# An antibody against a polar patch of ferredoxin

This site on ferredoxin is crowded with carboxylates, lysines and histidines, spread over loops and the neighboring helices. Such groups are comfortable in water, so a binder that covers them has to replace the hydrogen bonds they give up.

Target sequence: MSHENYQSIIETLHECMSTCNHCYDACLKEDNVKMMAQCIRLDRECADICAYLEQALGRGTPFVPELAQVCADICEACGTECKKHDHDHCQKCAEVCFKCAEECKKLAS

The binder is an antibody Fv with a heavy chain (HC) and a light chain (LC), each numbered sequentially from its first residue.

Starting design: VH: QVQLVQSGAEVVKPGASVKVSCKASGYTSTSYMFHWVRQAPGQGLEWIGSIGLEYGYKNYAQKFQGRATLTVDTSISTAYMELSRLRSDDTAVYYCTRLRITKDVMYLVWGKGTTVTVSS VL: DIVMTQTPLSLSVTPGQPASISCKSSQSLEDSNGETFLSWYLQKPGQSPQSLIYKVSNRVSGVPDRFSGSGSGTDFTLKISRVEAEDVGVYYCGQTLIVLRTFGSGTKVEIK

Predicted structure:
């Protein structure tokens, strides 16, 4: 195992999971849910991968680079989609997703 | 039914600041952002920035970074745009605008505008 | 930023004749759901802009059917089948695909 401390990335992953789940729920409550469909789909993907990676890091997974790269790719996609929407919860979600993607890229390298 | 009511005209000196307000009424959702757009005399439309009512998340056009400050008062559904270090070329009508979205429609609602004149 | 290029800059039209305004975007205005977020606005003299058409071709309630929008991808057109005196003003295209709103430079429509 590298001599890295995962506490900071775990906190970022947790924040990202929570923010994506909130955005997921908020999007489903919008008057035009169809407009939000891709955002909803990616919020779920992002929340799930962030939750999984957080848990895997806590268990000392030997697959850190692989998992971190997948998490980074999904967070980047989610952030890109959410940034498009004129909704406060989407803008906040995009910010958190891009931060998480950046941290996961560092971890994957 | 949905409308945006803006504050009245302002005459200010170069170097000063101005704060324009925009009150939303008739909206059922707080999730859509307020946008600020200005129009100098005889010119086109120039986006300044946006702010969300719930989280206060802000976006600014690069040109206005550091000079424009957007804030909200959620309790009265009102957004504010403050522009500092005013120059004569900041003379313009300042509009607020907000999307109206239902399952059937999606279009911008515009305020009437606030004329800001920067004059020595 | 999504750059919106609008032509012509002005039109002088005989009443009852058609008018056509072009708008081109620097990138596709289509979202991940296949919808296209191009709007047209009219600013009558002394007034604020008002929404005329949204999502390429949908008229806002109360807009006469002599106004029609068309286009896809990056190329869009507003047509007025018979220009009337009340149609004078400056027409803008704009995109609402992303939060960072951008607008065309405007087309002034006048009656000659």

All structures and binding changes here come from computational modelling, and none has been measured. Each variant is built on and compared with the reference, the best design so far, and its mutations are carried forward only if it becomes the new reference.

## The heavy-chain face

What does HC N59E + HC K103A do to the starting design?

Result: Predicted affinity is essentially unchanged, and neither mutation is kept. In CDR-H2, HC N59 hydrogen-bonds to target Q91, whereas glutamate forms a salt bridge with target K83. HC M33 and HC H35 also lose packing, which may offset the new charge pair. HC 103, in CDR-H3, only grazes target D31 and N32 as either lysine or alanine.

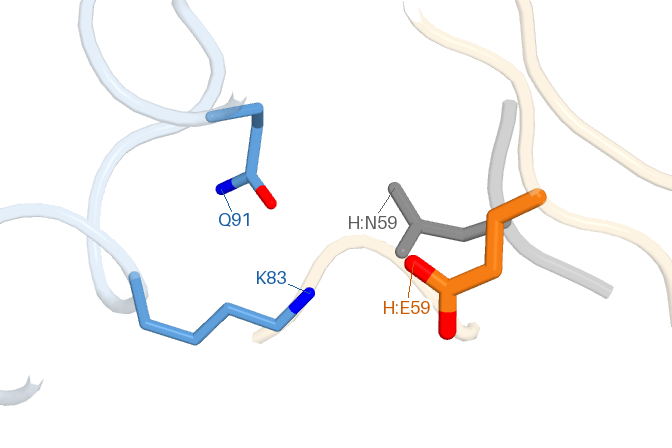
HC N59E beside target K83 and Q91, with the old side chain gray, the new one orange and the target's residues blue. These views use one predicted model apiece and draw its polar contacts as dashes; the text follows the consensus of the predictions, so the two can differ.

How does HC M33H + HC H35Y + HC Y55T fare?

Result: The calculation disfavors it, so the reference stands. In CDR-H1, HC M33 rests against target D86 and Q91, and HC H35 hydrogen-bonds to D86. In CDR-H2, HC Y55 hydrogen-bonds to target H22 and lies against D88 and H89. The variant cannot be placed reliably, so its contacts are unknown. Changing these contact residues together may simply disturb too much.

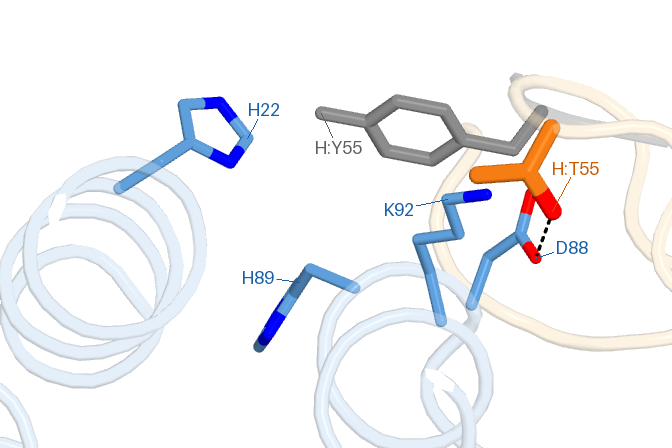
HC Y55T with target H22, D88, H89 and K92.

## CDR-H3 and CDR-H1

What happens when CDR-H3 takes HC I101P + HC T102V + HC K103R?

Result: The calculation shows no real preference, and the mutations are dropped. HC I101 packs against target M35, a nonpolar spot in this polar site, while proline only skims target D31. HC 102 and 103 make little contact before or after. HC Y32 also loses its hydrogen bond to target E30, so the contacts do not explain the level outcome.

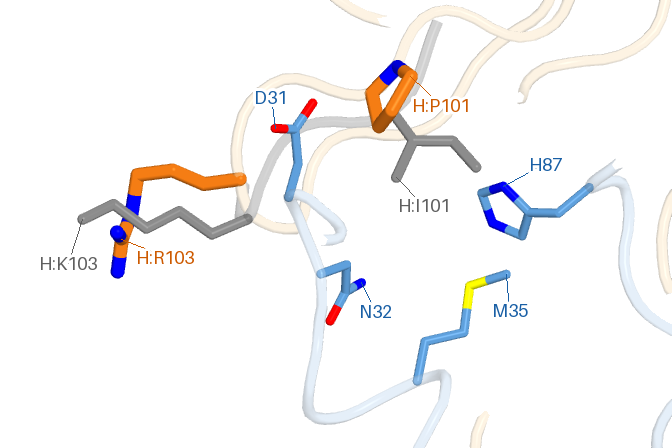
HC I101P and HC K103R near target D31, N32, M35 and H87.

What about HC M33L alone?

Result: Predicted binding stays about level, leaving the reference in place. Methionine touches target D86 and Q91. Leucine lies along target D86, H87 and D88, and its backbone hydrogen-bonds to that of D86. Meanwhile HC Y32 loses its bond to target E30 and LC S32 leaves target Q38, so gains and losses plausibly cancel.

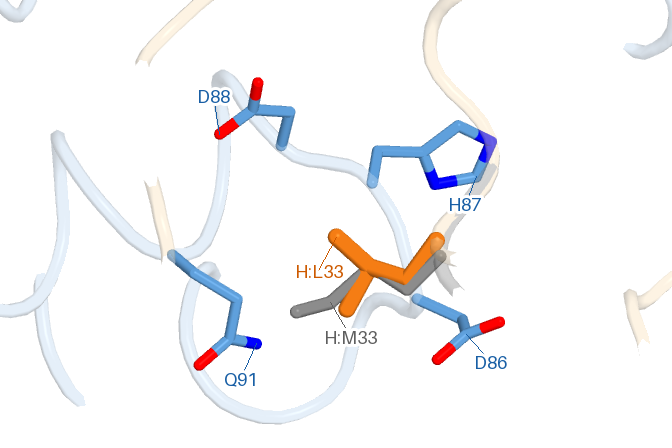
HC M33L with target D86, H87, D88 and Q91.

Does HC I101L + LC L97Q change anything?

Result: It is expected neither to help nor to hurt, and is not retained. Leucine at HC 101 keeps the contact with target M35 and adds target N32, while LC 97 in CDR-L3 remains at the fringe of target K84. HC S31 gains a hydrogen bond to target H87 and LC F37 meets M35, but the HC Y32 bond to target E30 and the LC S32 contact with target Q38 disappear.

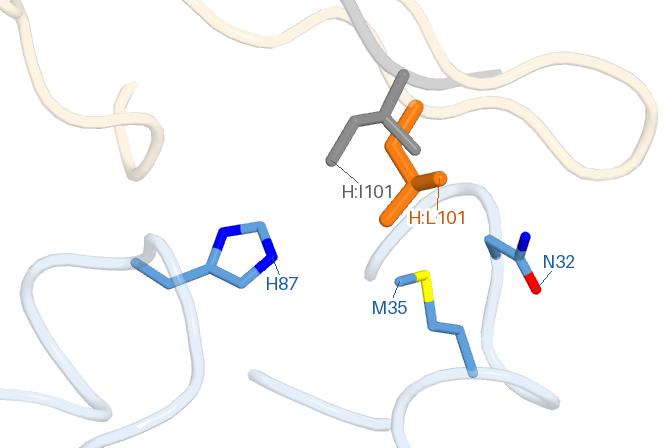
HC I101L with target N32, M35 and H87.

## Around target D86 and D88

What is the effect of HC Y32N + HC G56R?

Result: The pair is predicted to improve binding and becomes the reference. Tyrosine at HC 32 hydrogen-bonds to target E30 and leans on H87. The shorter asparagine instead bonds to both the side chain and backbone of target D86, a suitable role for an amide. HC 56 hardly reaches target D88, even as arginine. The D86 bonds are a likely explanation, though added positive charge near an acidic loop could contribute.

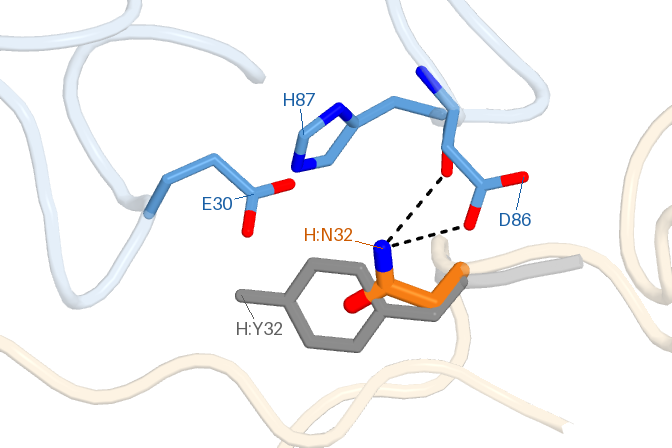
HC Y32N with target E30, D86 and H87.

How does HC S31N + HC Y55F compare with this reference?

Result: Predicted affinity decreases, and both mutations are discarded. Asparagine at HC 31 preserves serine's bonds to target E30 and the D88 backbone, and adds packing against E30 and H89. Phenylalanine at HC 55 keeps the ring contacts with target H22, D88, H89 and K92, but has no hydroxyl to bond with H22. That missing bond is the likelier cause.

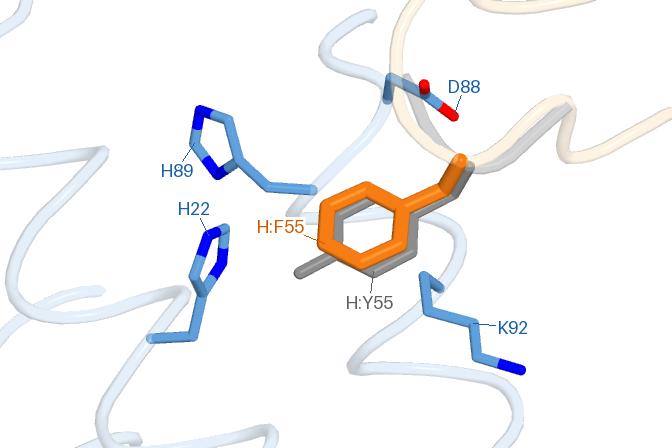
HC Y55F with target H22, D88, H89 and K92.

What follows from HC M33L + HC L53Q + LC T36S?

Result: This variant is predicted to stabilize the complex, and all three mutations enter the reference. HC L33 still packs against target D86 and D88, giving up Q91 but adding a backbone hydrogen bond to D86. HC 53 goes from grazing D88 to bonding with it through the backbone. LC 36 has no lasting target contact either way.

Firmer hydrogen bonding along the acidic loop may outweigh the light-chain bonds lost to target E81 and M35. Since HC M33L alone made no difference earlier, the benefit may depend on its companions or on the changed background.

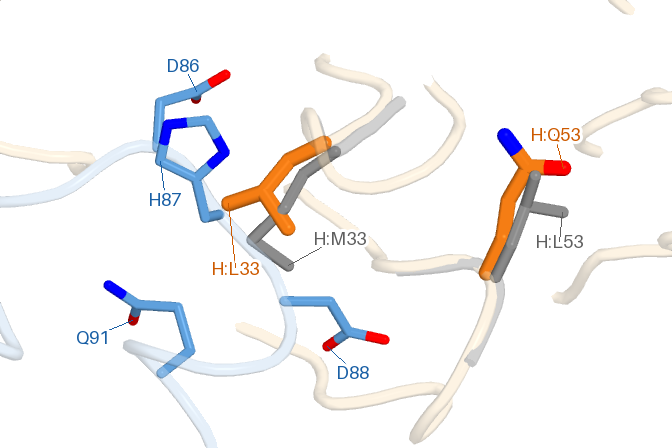
HC M33L and HC L53Q with target D86, H87, D88 and Q91.

And HC Q53R + HC L99N?

Result: The pair is predicted to destabilize the complex severely and is set aside. HC R53 keeps the backbone bond to target D88. In CDR-H3, HC L99 packs against target D86, and asparagine adds a hydrogen bond to it. However, HC N32 and HC L33 lose their bonds to D86, and HC N59 loses one to target K83. The new amide may compete with the existing partners of D86, although the arginine could also be responsible.

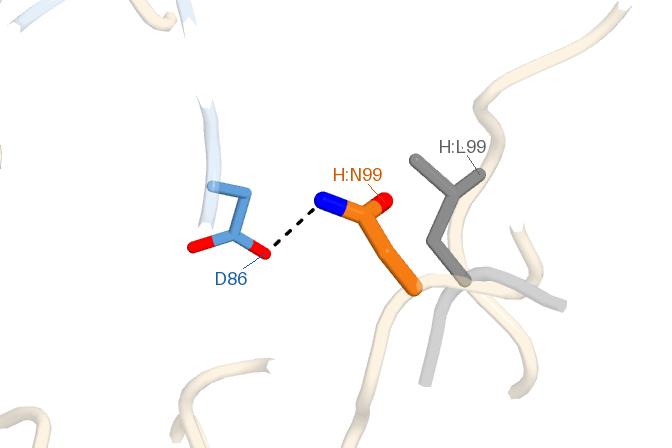
HC L99N beside target D86.

## CDR-H2 and the flanking helices

What comes of HC Y55F + LC S32R?

Result: It is predicted to impair binding, so the reference is unchanged. In CDR-L1, arginine keeps serine's contact with target Q38 and adds a salt bridge to target E81. HC F55 again lacks the bond to target H22, while HC N59 loses its bonds to target K83 and Q91, and LC N33 its bond to target K34. Both variants containing HC Y55F are disfavored, which suggests the hydroxyl matters, though it is never removed alone.

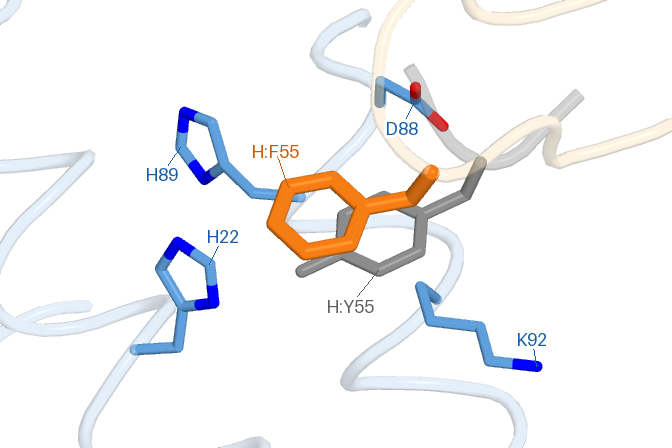
HC Y55F amid target H22, D88, H89 and K92.

What does HC Y57I do by itself?

Result: Predicted affinity increases, and this variant takes over as the reference. Tyrosine packs against target Q91 and E95, whereas isoleucine packs against Q91 and K92. LC N33 also gains contact with target K34. The compact, branched side chain may fit better against the hydrocarbon portions of the glutamine and lysine.

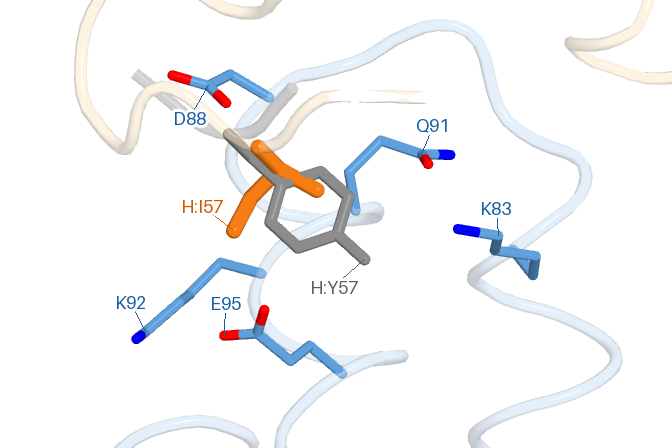
HC Y57I with target K83, D88, Q91, K92 and E95.

## CDR-H3, CDR-L3 and the target loops

How does HC R56K + HC L99F + HC I101V perform?

Result: Predicted binding hardly moves, and nothing is carried forward. HC 56 stays positive and on the margin of target D88. Phenylalanine at HC 99 packs against target D86 as leucine does, suggesting room for a larger nonpolar group. The shorter valine at HC 101 loses target M35 and only brushes D31 and N32.

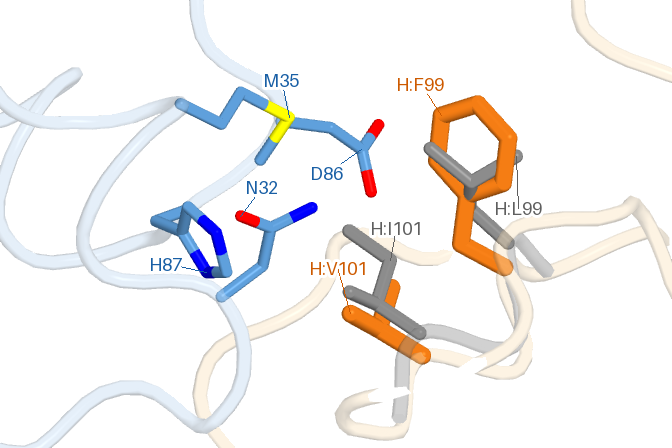
HC I101V and HC L99F with target N32, M35, D86 and H87.

What is the outcome of HC I101Y + LC V99H?

Result: The combination is expected to hurt and is not adopted. HC Y101 retains target M35, packs against target N32 and H87, and hydrogen-bonds to the N32 backbone. LC 99, in slight contact as valine, now packs against target K83 and bonds to the backbone of K83 and K84. These added contacts do not explain the decline, though burying bulky polar groups may carry a cost.

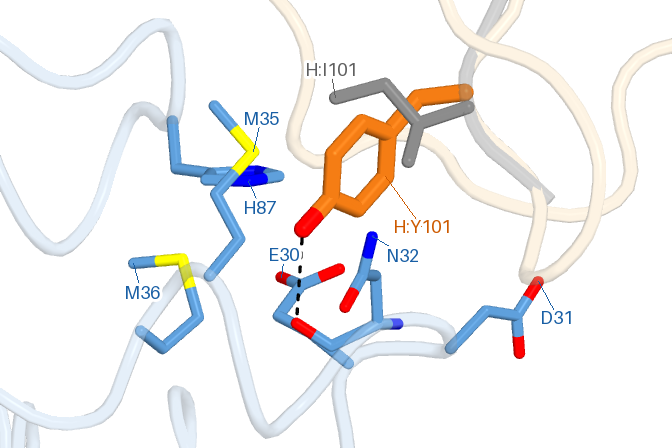
HC I101Y with target E30, D31, N32, M35, M36 and H87.

Where does HC S31N + HC N32R + LC V99I land?

Result: The calculation rates it about equal to the reference, which stays. HC N31 keeps the bonds to target E30 and D88 but exchanges H87 for H89. HC R32 trades asparagine's bonds to target D86 for a salt bridge with E30 and packing against H87. LC I99 packs against target K84, D86 and Q91, while LC I98 loses K84. The new contacts may compensate for those surrendered.

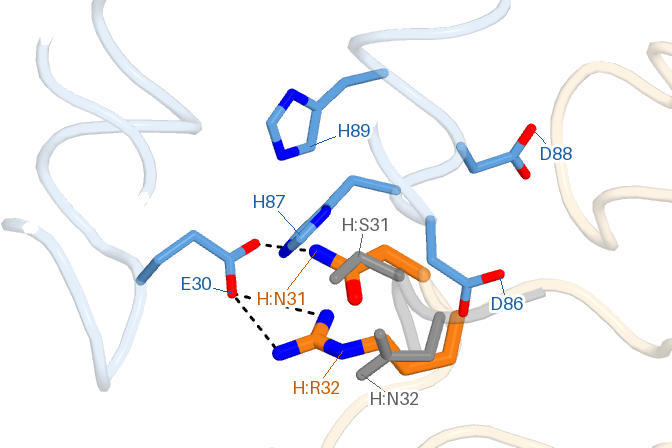
HC S31N and HC N32R with target E30, D86, H87, D88 and H89.

## What this target wants

The best design carries HC Y32N + HC M33L + HC L53Q + HC G56R + HC Y57I + LC T36S. It is predicted to bind far better than the starting design, with a confidently modelled interface.

Final design: VH: QVQLVQSGAEVVKPGASVKVSCKASGYTSTSNLFHWVRQAPGQGLEWIGSIGQEYRIKNYAQKFQGRATLTVDTSISTAYMELSRLRSDDTAVYYCTRLRITKDVMYLVWGKGTTVTVSS VL: DIVMTQTPLSLSVTPGQPASISCKSSQSLEDSNGESFLSWYLQKPGQSPQSLIYKVSNRVSGVPDRFSGSGSGTDFTLKISRVEAEDVGVYYCGQTLIVLRTFGSGTKVEIK

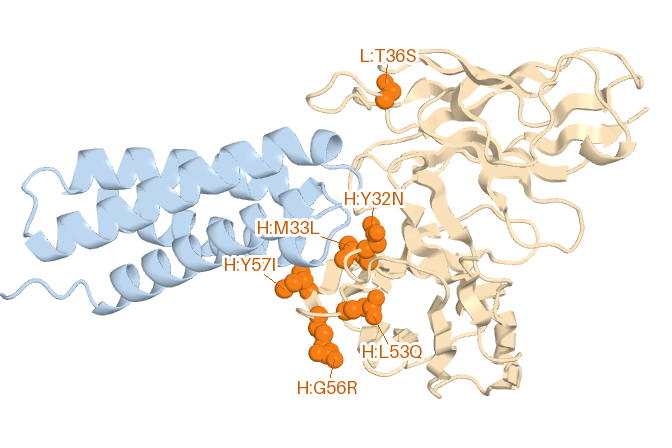
The whole final complex, with the target pale blue, the binder pale orange and the side chains that differ from the start as orange spheres.

The predictions favor an interface centered on target D86 and D88. D86 takes hydrogen bonds from HC N32, HC H35 and the HC L33 backbone, a salt bridge from LC R101, and nonpolar cover from HC L33 and HC L99. D88 is held by the backbones of HC 31 and HC 53 to 55, so loop shape probably matters as much as side-chain identity there.

Around this center, the calculation favors tyrosine at HC 55, with its hydroxyl on target H22, and isoleucine at HC 57 against target Q91 and K92. HC I101, HC M106 and LC F37 cover target M35, although HC 101 appears to tolerate several aliphatic residues.

The changes to avoid, each seen only in combination, are losing the HC 55 hydroxyl, replacing HC 33, 35 and 55 together, pairing a polar HC 99 with arginine at HC 53, and placing bulky polar rings at HC 101 and LC 99. No variant that adds a salt bridge improves predicted binding, so preserving the existing hydrogen bonds looks like the better priority.